# Side-chain swaps in a minibinder against a helix-hairpin-helix protein

The target was the helix-hairpin-helix DNA-binding motif class 1 domain-containing protein from Micrococcales.

Target sequence: MWVGAPGEDPPPGWVAGAPATGPGPDGDPGSQGAGSASAQAPTELLDLNTATQDDLEELPDVGPVTAGRILQWREEHGAFTAVAELLEVSGIGERTLEQLEPLVTVAG

Starting minibinder sequence: SSPVLRRARRELRRFKREFKKYKGRFPPRQVRTLKKLERMLERAIRERDDDRAFRTLGILLNYFNISKAMLN

Modelled complex:
Amino acid sequence: MWVGAPGEDPPPGWVAGAPATGPGPDGDPGSQGAGSASAQAPTELLDLNTATQDDLEELPDVGPVTAGRILQWREEHGAFTAVAELLEVSGIGERTLEQLEPLVTVAG
Amino acid sequence: SSPVLRRARRELRRFKREFKKYKGRFPPRQVRTLKKLERMLERAIRERDDDRAFRTLGILLNYFNISKAMLN
Repeated sequence: MWVGAPGEDPPPGWVAGAPATGPGPDGDPGSQGAGSASAQAPTELLDLNTATQDDLEELPDVGPVTAGRILQWREEHGAFTAVAELLEVSGIGERTLEQLEPLVTVAG
Repeated sequence: SSPVLRRARRELRRFKREFKKYKGRFPPRQVRTLKKLERMLERAIRERDDDRAFRTLGILLNYFNISKAMLN
């Protein structure tokens, strides 16, 4: 891809070893009516700020009601700034956060 | 003894000292959350769960730093 630009710097972000990582979601056929009902956990940590209701429901001990409360909290505060803020969500206590923390992130 | 647990105990003591300086200024919800995280870290250390102690310490310190930044 980057071969056509003599003397030009590499695209920003390619340094992470994934030169096309950023545009992956843009042209995906998944935006079609397929509705990507992926039931599997993400290959990496689930980002609380981009997670959907379905993504959150795949987490252990997180059902539809709790997933909705997580999304509601995100809407009320704009974004999660830290995983710790899950403790402010109704239905998520210390035990649940202990189970979720290795599975989630706040990358932005 | 685990290096992770020793670091977690050291950082927990540092957090407790610094948190006292700030908790009167934080919103009550942030104080409650920080206290819950402190308790979670203490439990992970007591149970000698290195992985949970490491991850909980990171969450605690990150949230504490964010909370301090919001005061400015």

All complexes were computer models, and every binding outcome was predicted from them rather than measured.

## L37H+R39Y

The first candidate, L37H+R39Y in binder helix 2, had much lower predicted affinity than the start. L37 had rested against target A84 and L87, while R39 had formed a salt bridge with target E94. After the swaps, the binder could not be placed reliably. A polar histidine probably suited the nonpolar patch poorly, although its effect was not isolated. The starting sequence remained the working design.

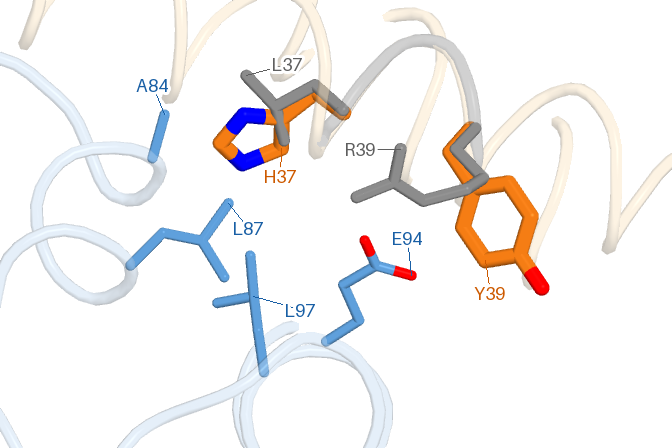
L37H+R39Y overlaid on the earlier pose near target A84, L87 and E94, with old side chains gray, new ones orange and target residues blue. Dashes in these pictures mark polar contacts in a single prediction; some don't hold up in repeat predictions, and the text doesn't count them.

## M40Y+R55Y+M70H

Together, M40Y+R55Y+M70H were predicted to impair binding severely, and were dropped. M40 in helix 2 had nestled among target L87, E94, L97 and E98. In helix 3, R55 had leaned on target E101 and M70 had grazed target T81. No dependable complex emerged, possibly because a rigid ring could not fit where the flexible M40 had lain.

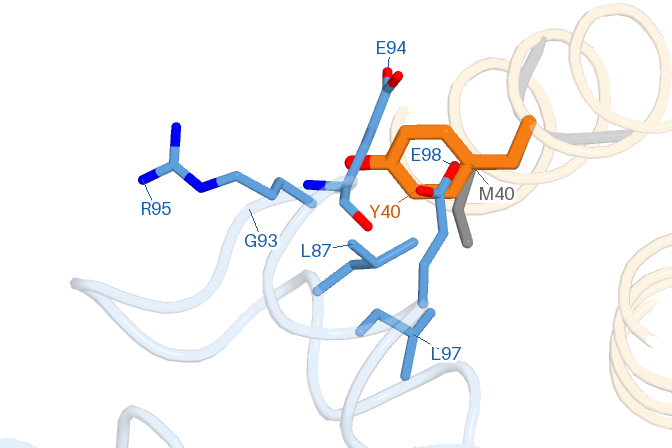
M40Y superimposed on the earlier pose among target L87, E94, L97 and E98.

## T33F

The single swap T33F sharply lowered predicted affinity. This helix 2 threonine had fitted against target A84 and L87 and hydrogen-bonded to E88, whereas phenylalanine left the binder without a convincing placement. The site probably lacked room for a ring, and the working design kept threonine.

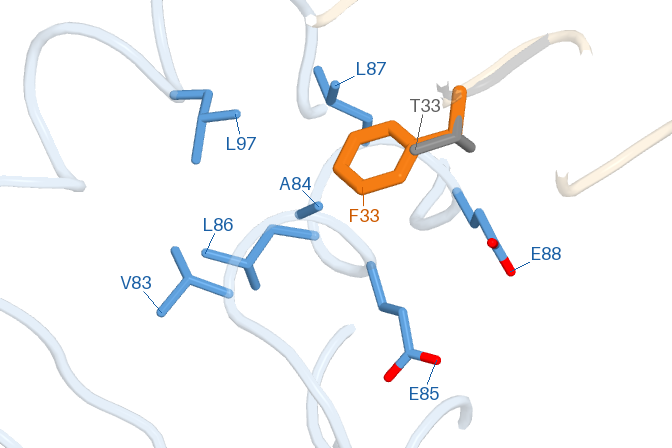
T33F laid onto the earlier pose beside target A84, L87 and E88.

## I59M

With I59M in helix 3, predicted affinity was higher. Isoleucine had touched target A84 and E101; methionine kept E101 and exchanged A84 for L97. Its longer, unbranched chain seemed better able to reach that hydrophobic leucine. Elsewhere, binder R29 gained a salt bridge to target E85, and binder T33 lost touch with target L87. This candidate became the working design.

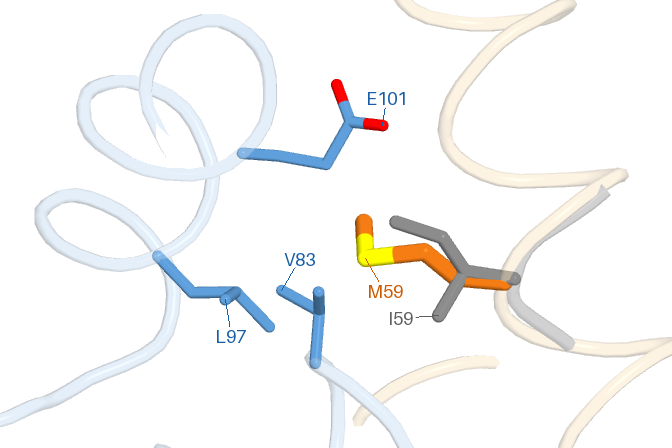
I59M near target V83, L97 and E101, with the old binder overlaid on the new pose.

## R55Y+M59V+Y63F

Predicted affinity was far lower for R55Y+M59V+Y63F, all in helix 3, and the candidate was set aside. R55 had paired with target E101, and M59 had reached target L97 and E101. Y63 had covered target A82, A84 and E85 while hydrogen-bonding to E88. Losing a charge, some reach and a hydroxyl at once left no trustworthy binding mode, so the blame could not be divided.

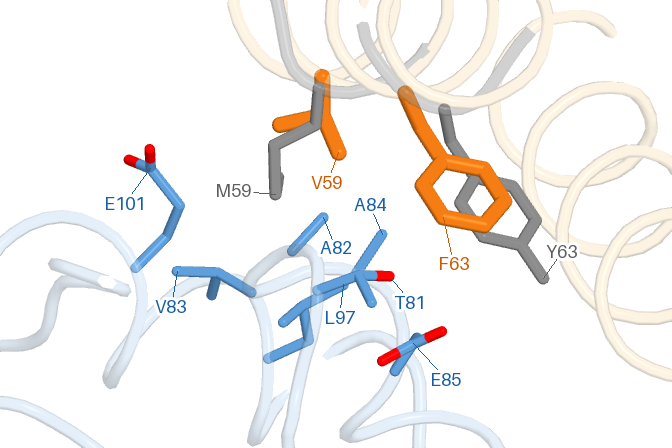
Y63F and M59V with target A82, A84, E85, L97 and E101.

## R43Y+R55Y

The pair R43Y+R55Y was predicted to impair binding greatly and was not retained. R43 in helix 2 had formed salt bridges with target E94 and E98, but Y43 found no lasting partner. Y55 still lay against target E101, without arginine's salt bridge, and binder R52 lost its packing against target E98. Removing positive charge opposite such an acidic surface was the likely cost.

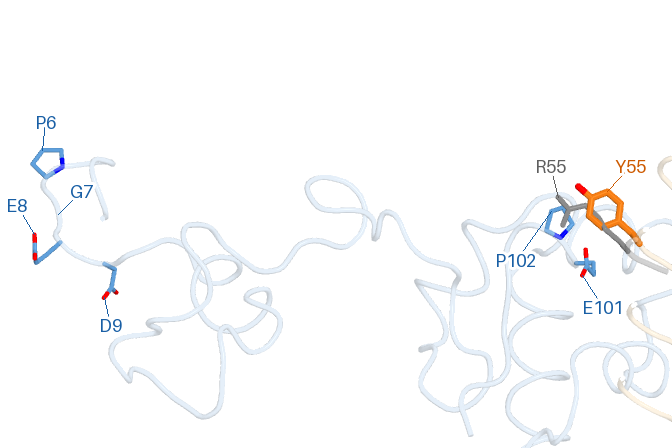
R55Y beside target E101, P102 and the stretch from P6 to D9.

## R29Y+I66V

R29Y+I66V was predicted to improve binding, and both swaps entered the working design. In helix 2, R29 had formed salt bridges with target E85 and E88. Tyrosine stayed against E88 and also reached the target's W73 and H77 rings. In helix 3, I66 had contacted target T81 and A82, whereas valine only brushed T81.

Binder R32 gained a salt bridge to target E88, and binder K36 a hydrogen bond to the backbone of target L87. Binder Y63 left target A84 and hydrogen-bonded to E85. The new aromatic packing was a plausible source of the gain, but neither swap was tested alone.

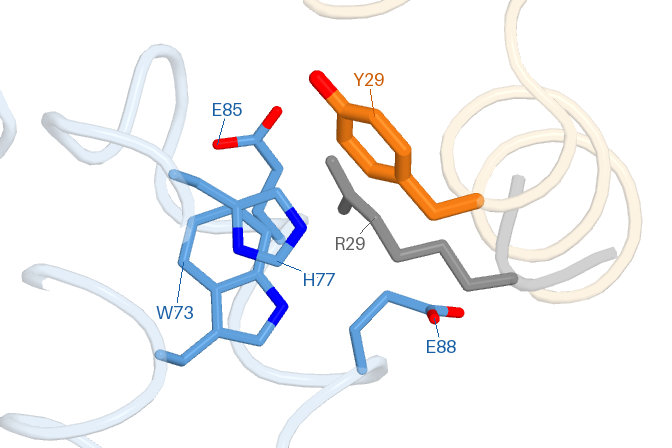
R29Y among target W73, H77, E85 and E88.

## M40H+F54Y

The candidate M40H+F54Y had lower predicted affinity and was discarded. Methionine had spanned target E94, L97 and E98. Histidine retained E94 and hydrogen-bonded to E98 but lost L97, while binder position 54 engaged the target with neither ring. The polar bond apparently did not repay the loss of methionine's broader packing.

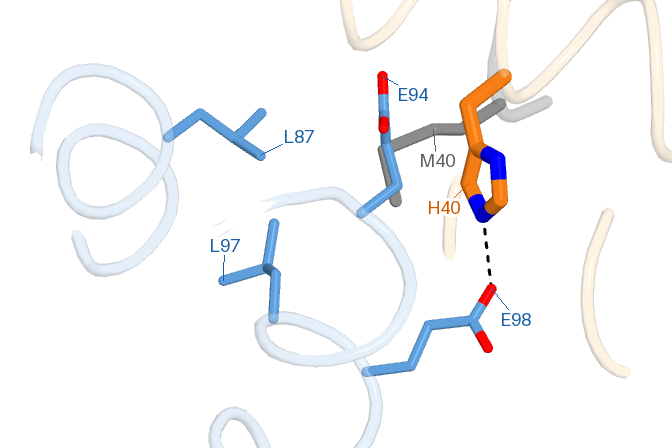
M40H with target L87, E94, L97 and E98.

## F54K+G58Y

Predicted affinity was essentially unchanged by F54K+G58Y. Neither helix 3 position held a persistent contact with the target before or after, which probably explained why such large chemical changes were tolerated. The working design stayed as it was.

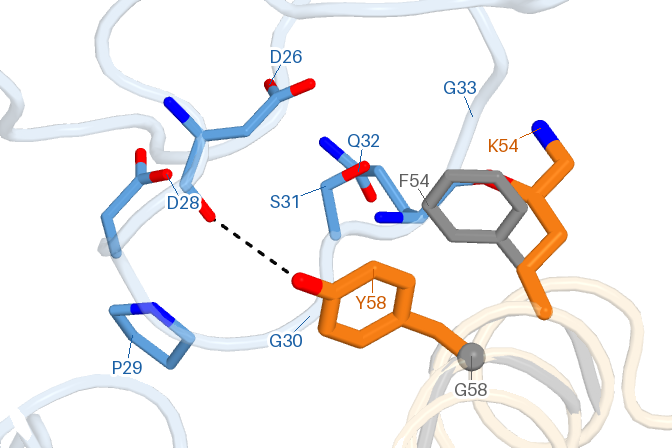
F54K+G58Y with target D26 and D28 through G33, the old binder overlaid on the new pose.

## V4S+Y29G+T33M

Combining V4S+Y29G+T33M gave much lower predicted affinity, and none was kept. Position 4 in binder helix 1 stayed out of the interface. Glycine gave up Y29's contacts with target W73, H77 and E88, while M33 extended beyond target A84 to L87 and E88.

The binder shifted. Its Y63 regained target A84, but R32 lost its bridge to target E88, and both K36's hydrogen bond and L37's packing with target L87 disappeared. The missing ring, crowding by methionine or both could have been responsible.

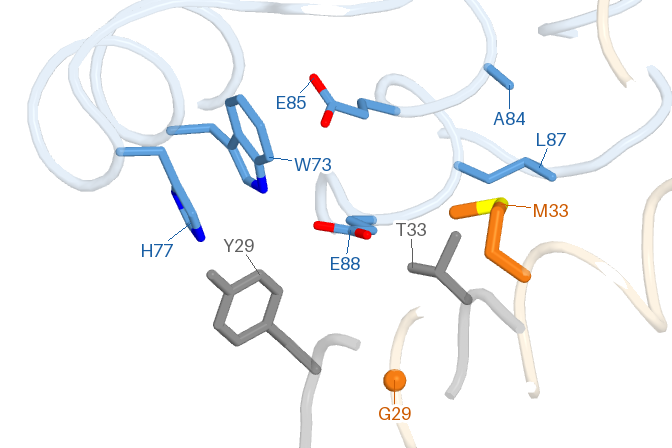
T33M and Y29G near target W73, H77, A84, L87 and E88.

## F54A+Y63F

F54A+Y63F was predicted to impair binding and was not adopted. Binder position 54 again had no stable partner. F63 lay over target A82 and E85, as tyrosine had, and added A84, but could not hydrogen-bond to E85. Binder Y29 also slipped off target W73 and H77, and binder K36 lost its bond to the target backbone. The Y63 hydroxyl may therefore have helped align the wider interface.

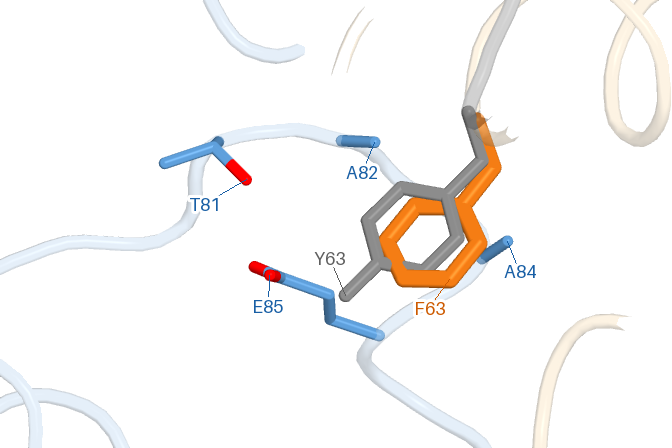
Y63F beside target T81, A82, A84 and E85.

## G58K+Y63R

Predicted affinity fell steeply with G58K+Y63R, leaving the working design unchanged. K58, like glycine, made no sustained contact. R63 replaced tyrosine's hydrogen bond to target E85 with a salt bridge but lost target A82, and binder R43 gained a bridge to target E98. Added charge pairing seemed a poor substitute for a ring lying against the target's loop.

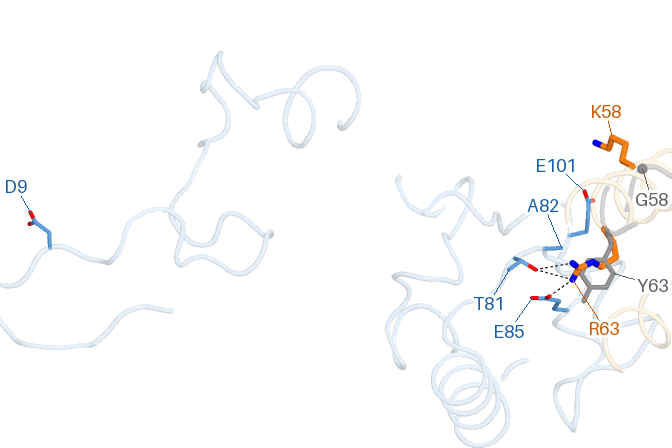
Y63R and G58K with target D9, T81, A82, E85 and E101.

## R39A

On its own, R39A left predicted affinity about the same and was not carried forward. Alanine removed this helix 2 position's salt bridge to target E94 and offered nothing in its place. The bridge appeared dispensable, as ion pairs exposed to water often are.

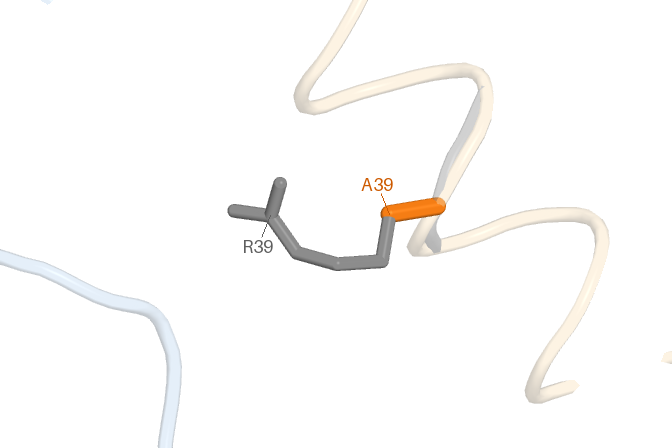
R39A with the old binder overlaid on the new pose and no target residue near enough to draw.

## Y29H+L37V

For Y29H+L37V, predicted affinity was lower, and both swaps were dropped. H29 touched and hydrogen-bonded to target E88 but missed W73 and H77. V37 only skimmed target A84 and L87, where leucine had been well seated. As the binder moved, Y63 picked up target A84, but R32's salt bridge and K36's backbone hydrogen bond were lost. Both replacements may have been too short for their sites.

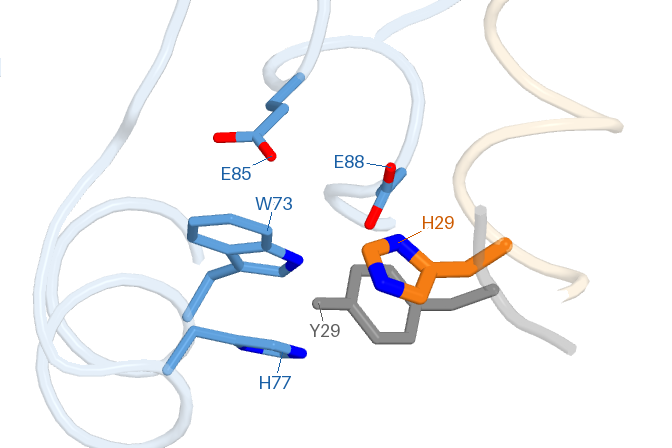
Y29H near target W73, H77, E85 and E88.

## K36R

Swapping K36R in helix 2 made little difference to predicted affinity. Arginine still lay along target L87 but lacked lysine's hydrogen bond to its backbone, while binder V66 settled against target T81. That hydrogen bond thus seemed inessential. The working design retained lysine.

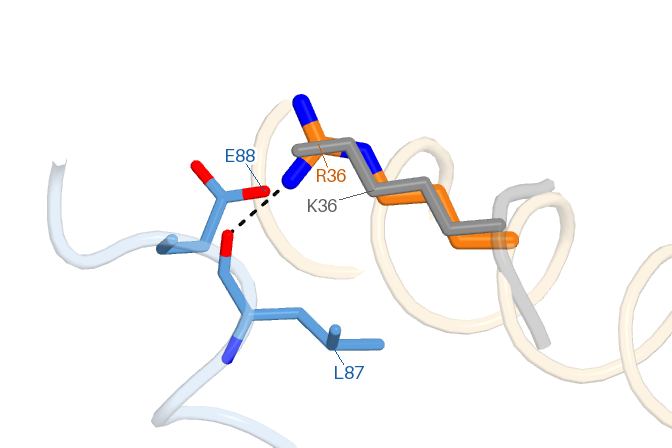
K36R beside target L87 and E88.

## M40K+M59W

M40K+M59W was predicted to impair binding heavily and was set aside. Both methionines had met target L97, with M40 also against target E94 and E98, and M59 against target E101. The candidate had no well-defined position on the target. A charge beside the leucine, despite the nearby glutamates, or an oversized indole could have disrupted the fit.

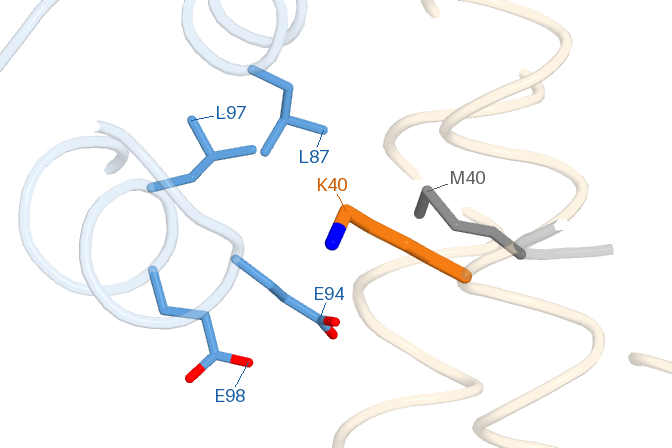
M40K among target L87, E94, L97 and E98.

## K21R+T33V+R39E

Predicted affinity was higher with K21R+T33V+R39E, which became the working design. Position 21 in binder helix 1 remained outside the interface. V33 kept threonine's contact with target A84 and added E88, while E39 gave up the salt bridge to target E94. Binder K36 gained contact with E94 but lost its backbone hydrogen bond, and binder M40 parted from target L97.

Valine, similar to threonine in size but nonpolar, may have suited the snug site better. These mixed contact changes did not clearly explain the gain, however, and no swap was isolated.

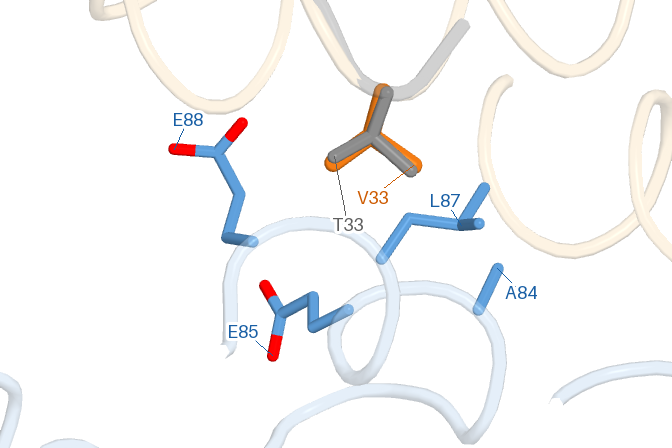
T33V with target A84, E85, L87 and E88.

## R32N+L37I

The helix 2 swaps R32N+L37I lowered predicted affinity and were not kept. Asparagine reduced R32's packing and salt bridge with target E88 to a hydrogen bond. Isoleucine held target A84 but, unlike leucine, missed L87. Binder M40 recovered target L97, and binder K36 lost target E94. Either the missing charge or the altered branching could have accounted for the decline.

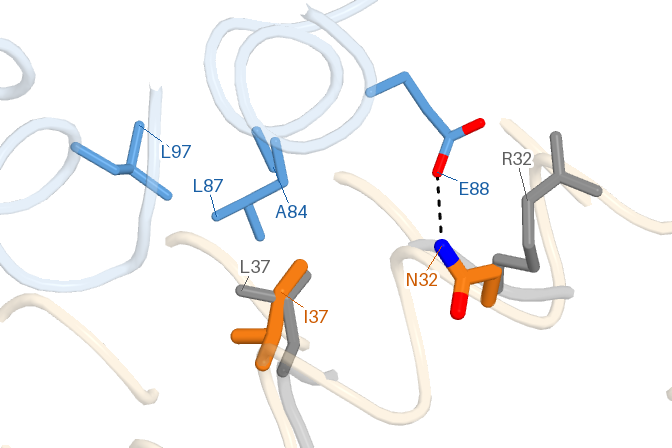
L37I and R32N near target A84, L87, E88 and L97.

## The resulting design and the target's preferences

The best design carried K21R+R29Y+T33V+R39E+I59M+I66V. Its interface was modelled with confidence, and its predicted affinity was far higher than that of the start.

Final sequence: SSPVLRRARRELRRFKREFKRYKGRFPPYQVRVLKKLEEMLERAIRERDDDRAFRTLGMLLNYFNVSKAMLN

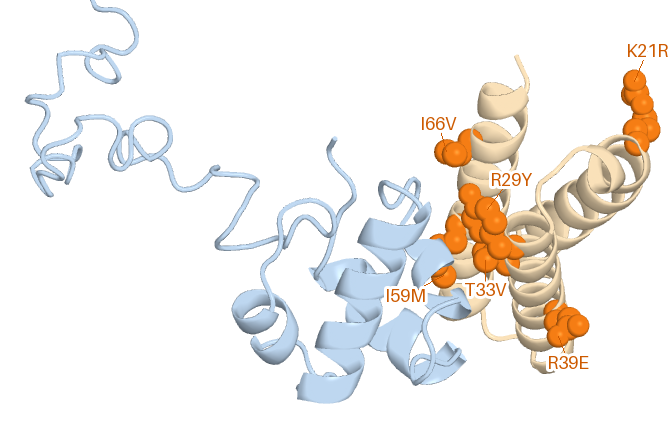
The whole final complex, with the target pale blue, the binder pale orange and side chains that differ from the start as orange spheres.

The predictions favored a closely fitted nonpolar center on binder helices 2 and 3. It comprised a compact residue such as valine at 33 over target A84, leucine at 37 against target A84 and L87, and flexible methionines at 40 and 59 along the target helix bearing E94, L97, E98 and E101. Tyrosine was preferred at 29, facing target W73 and H77, and at 63, with its ring on target A82 and its hydroxyl at E85. Binder arginines at 32, 43 and 52 complemented target E88, E94 and E98, respectively. Position 36 accepted lysine or arginine, and 39, 54 and 58 tolerated substantial change.

The clearest thing to avoid was a bulky ring at binder position 33. Combined swaps also argued, less directly, against shrinking 29, shortening or rebranching 37, placing polar residues at 37 or 40, putting valine or tryptophan at 59, replacing Y63, and removing the charge at 32 or at 43 and 55 together.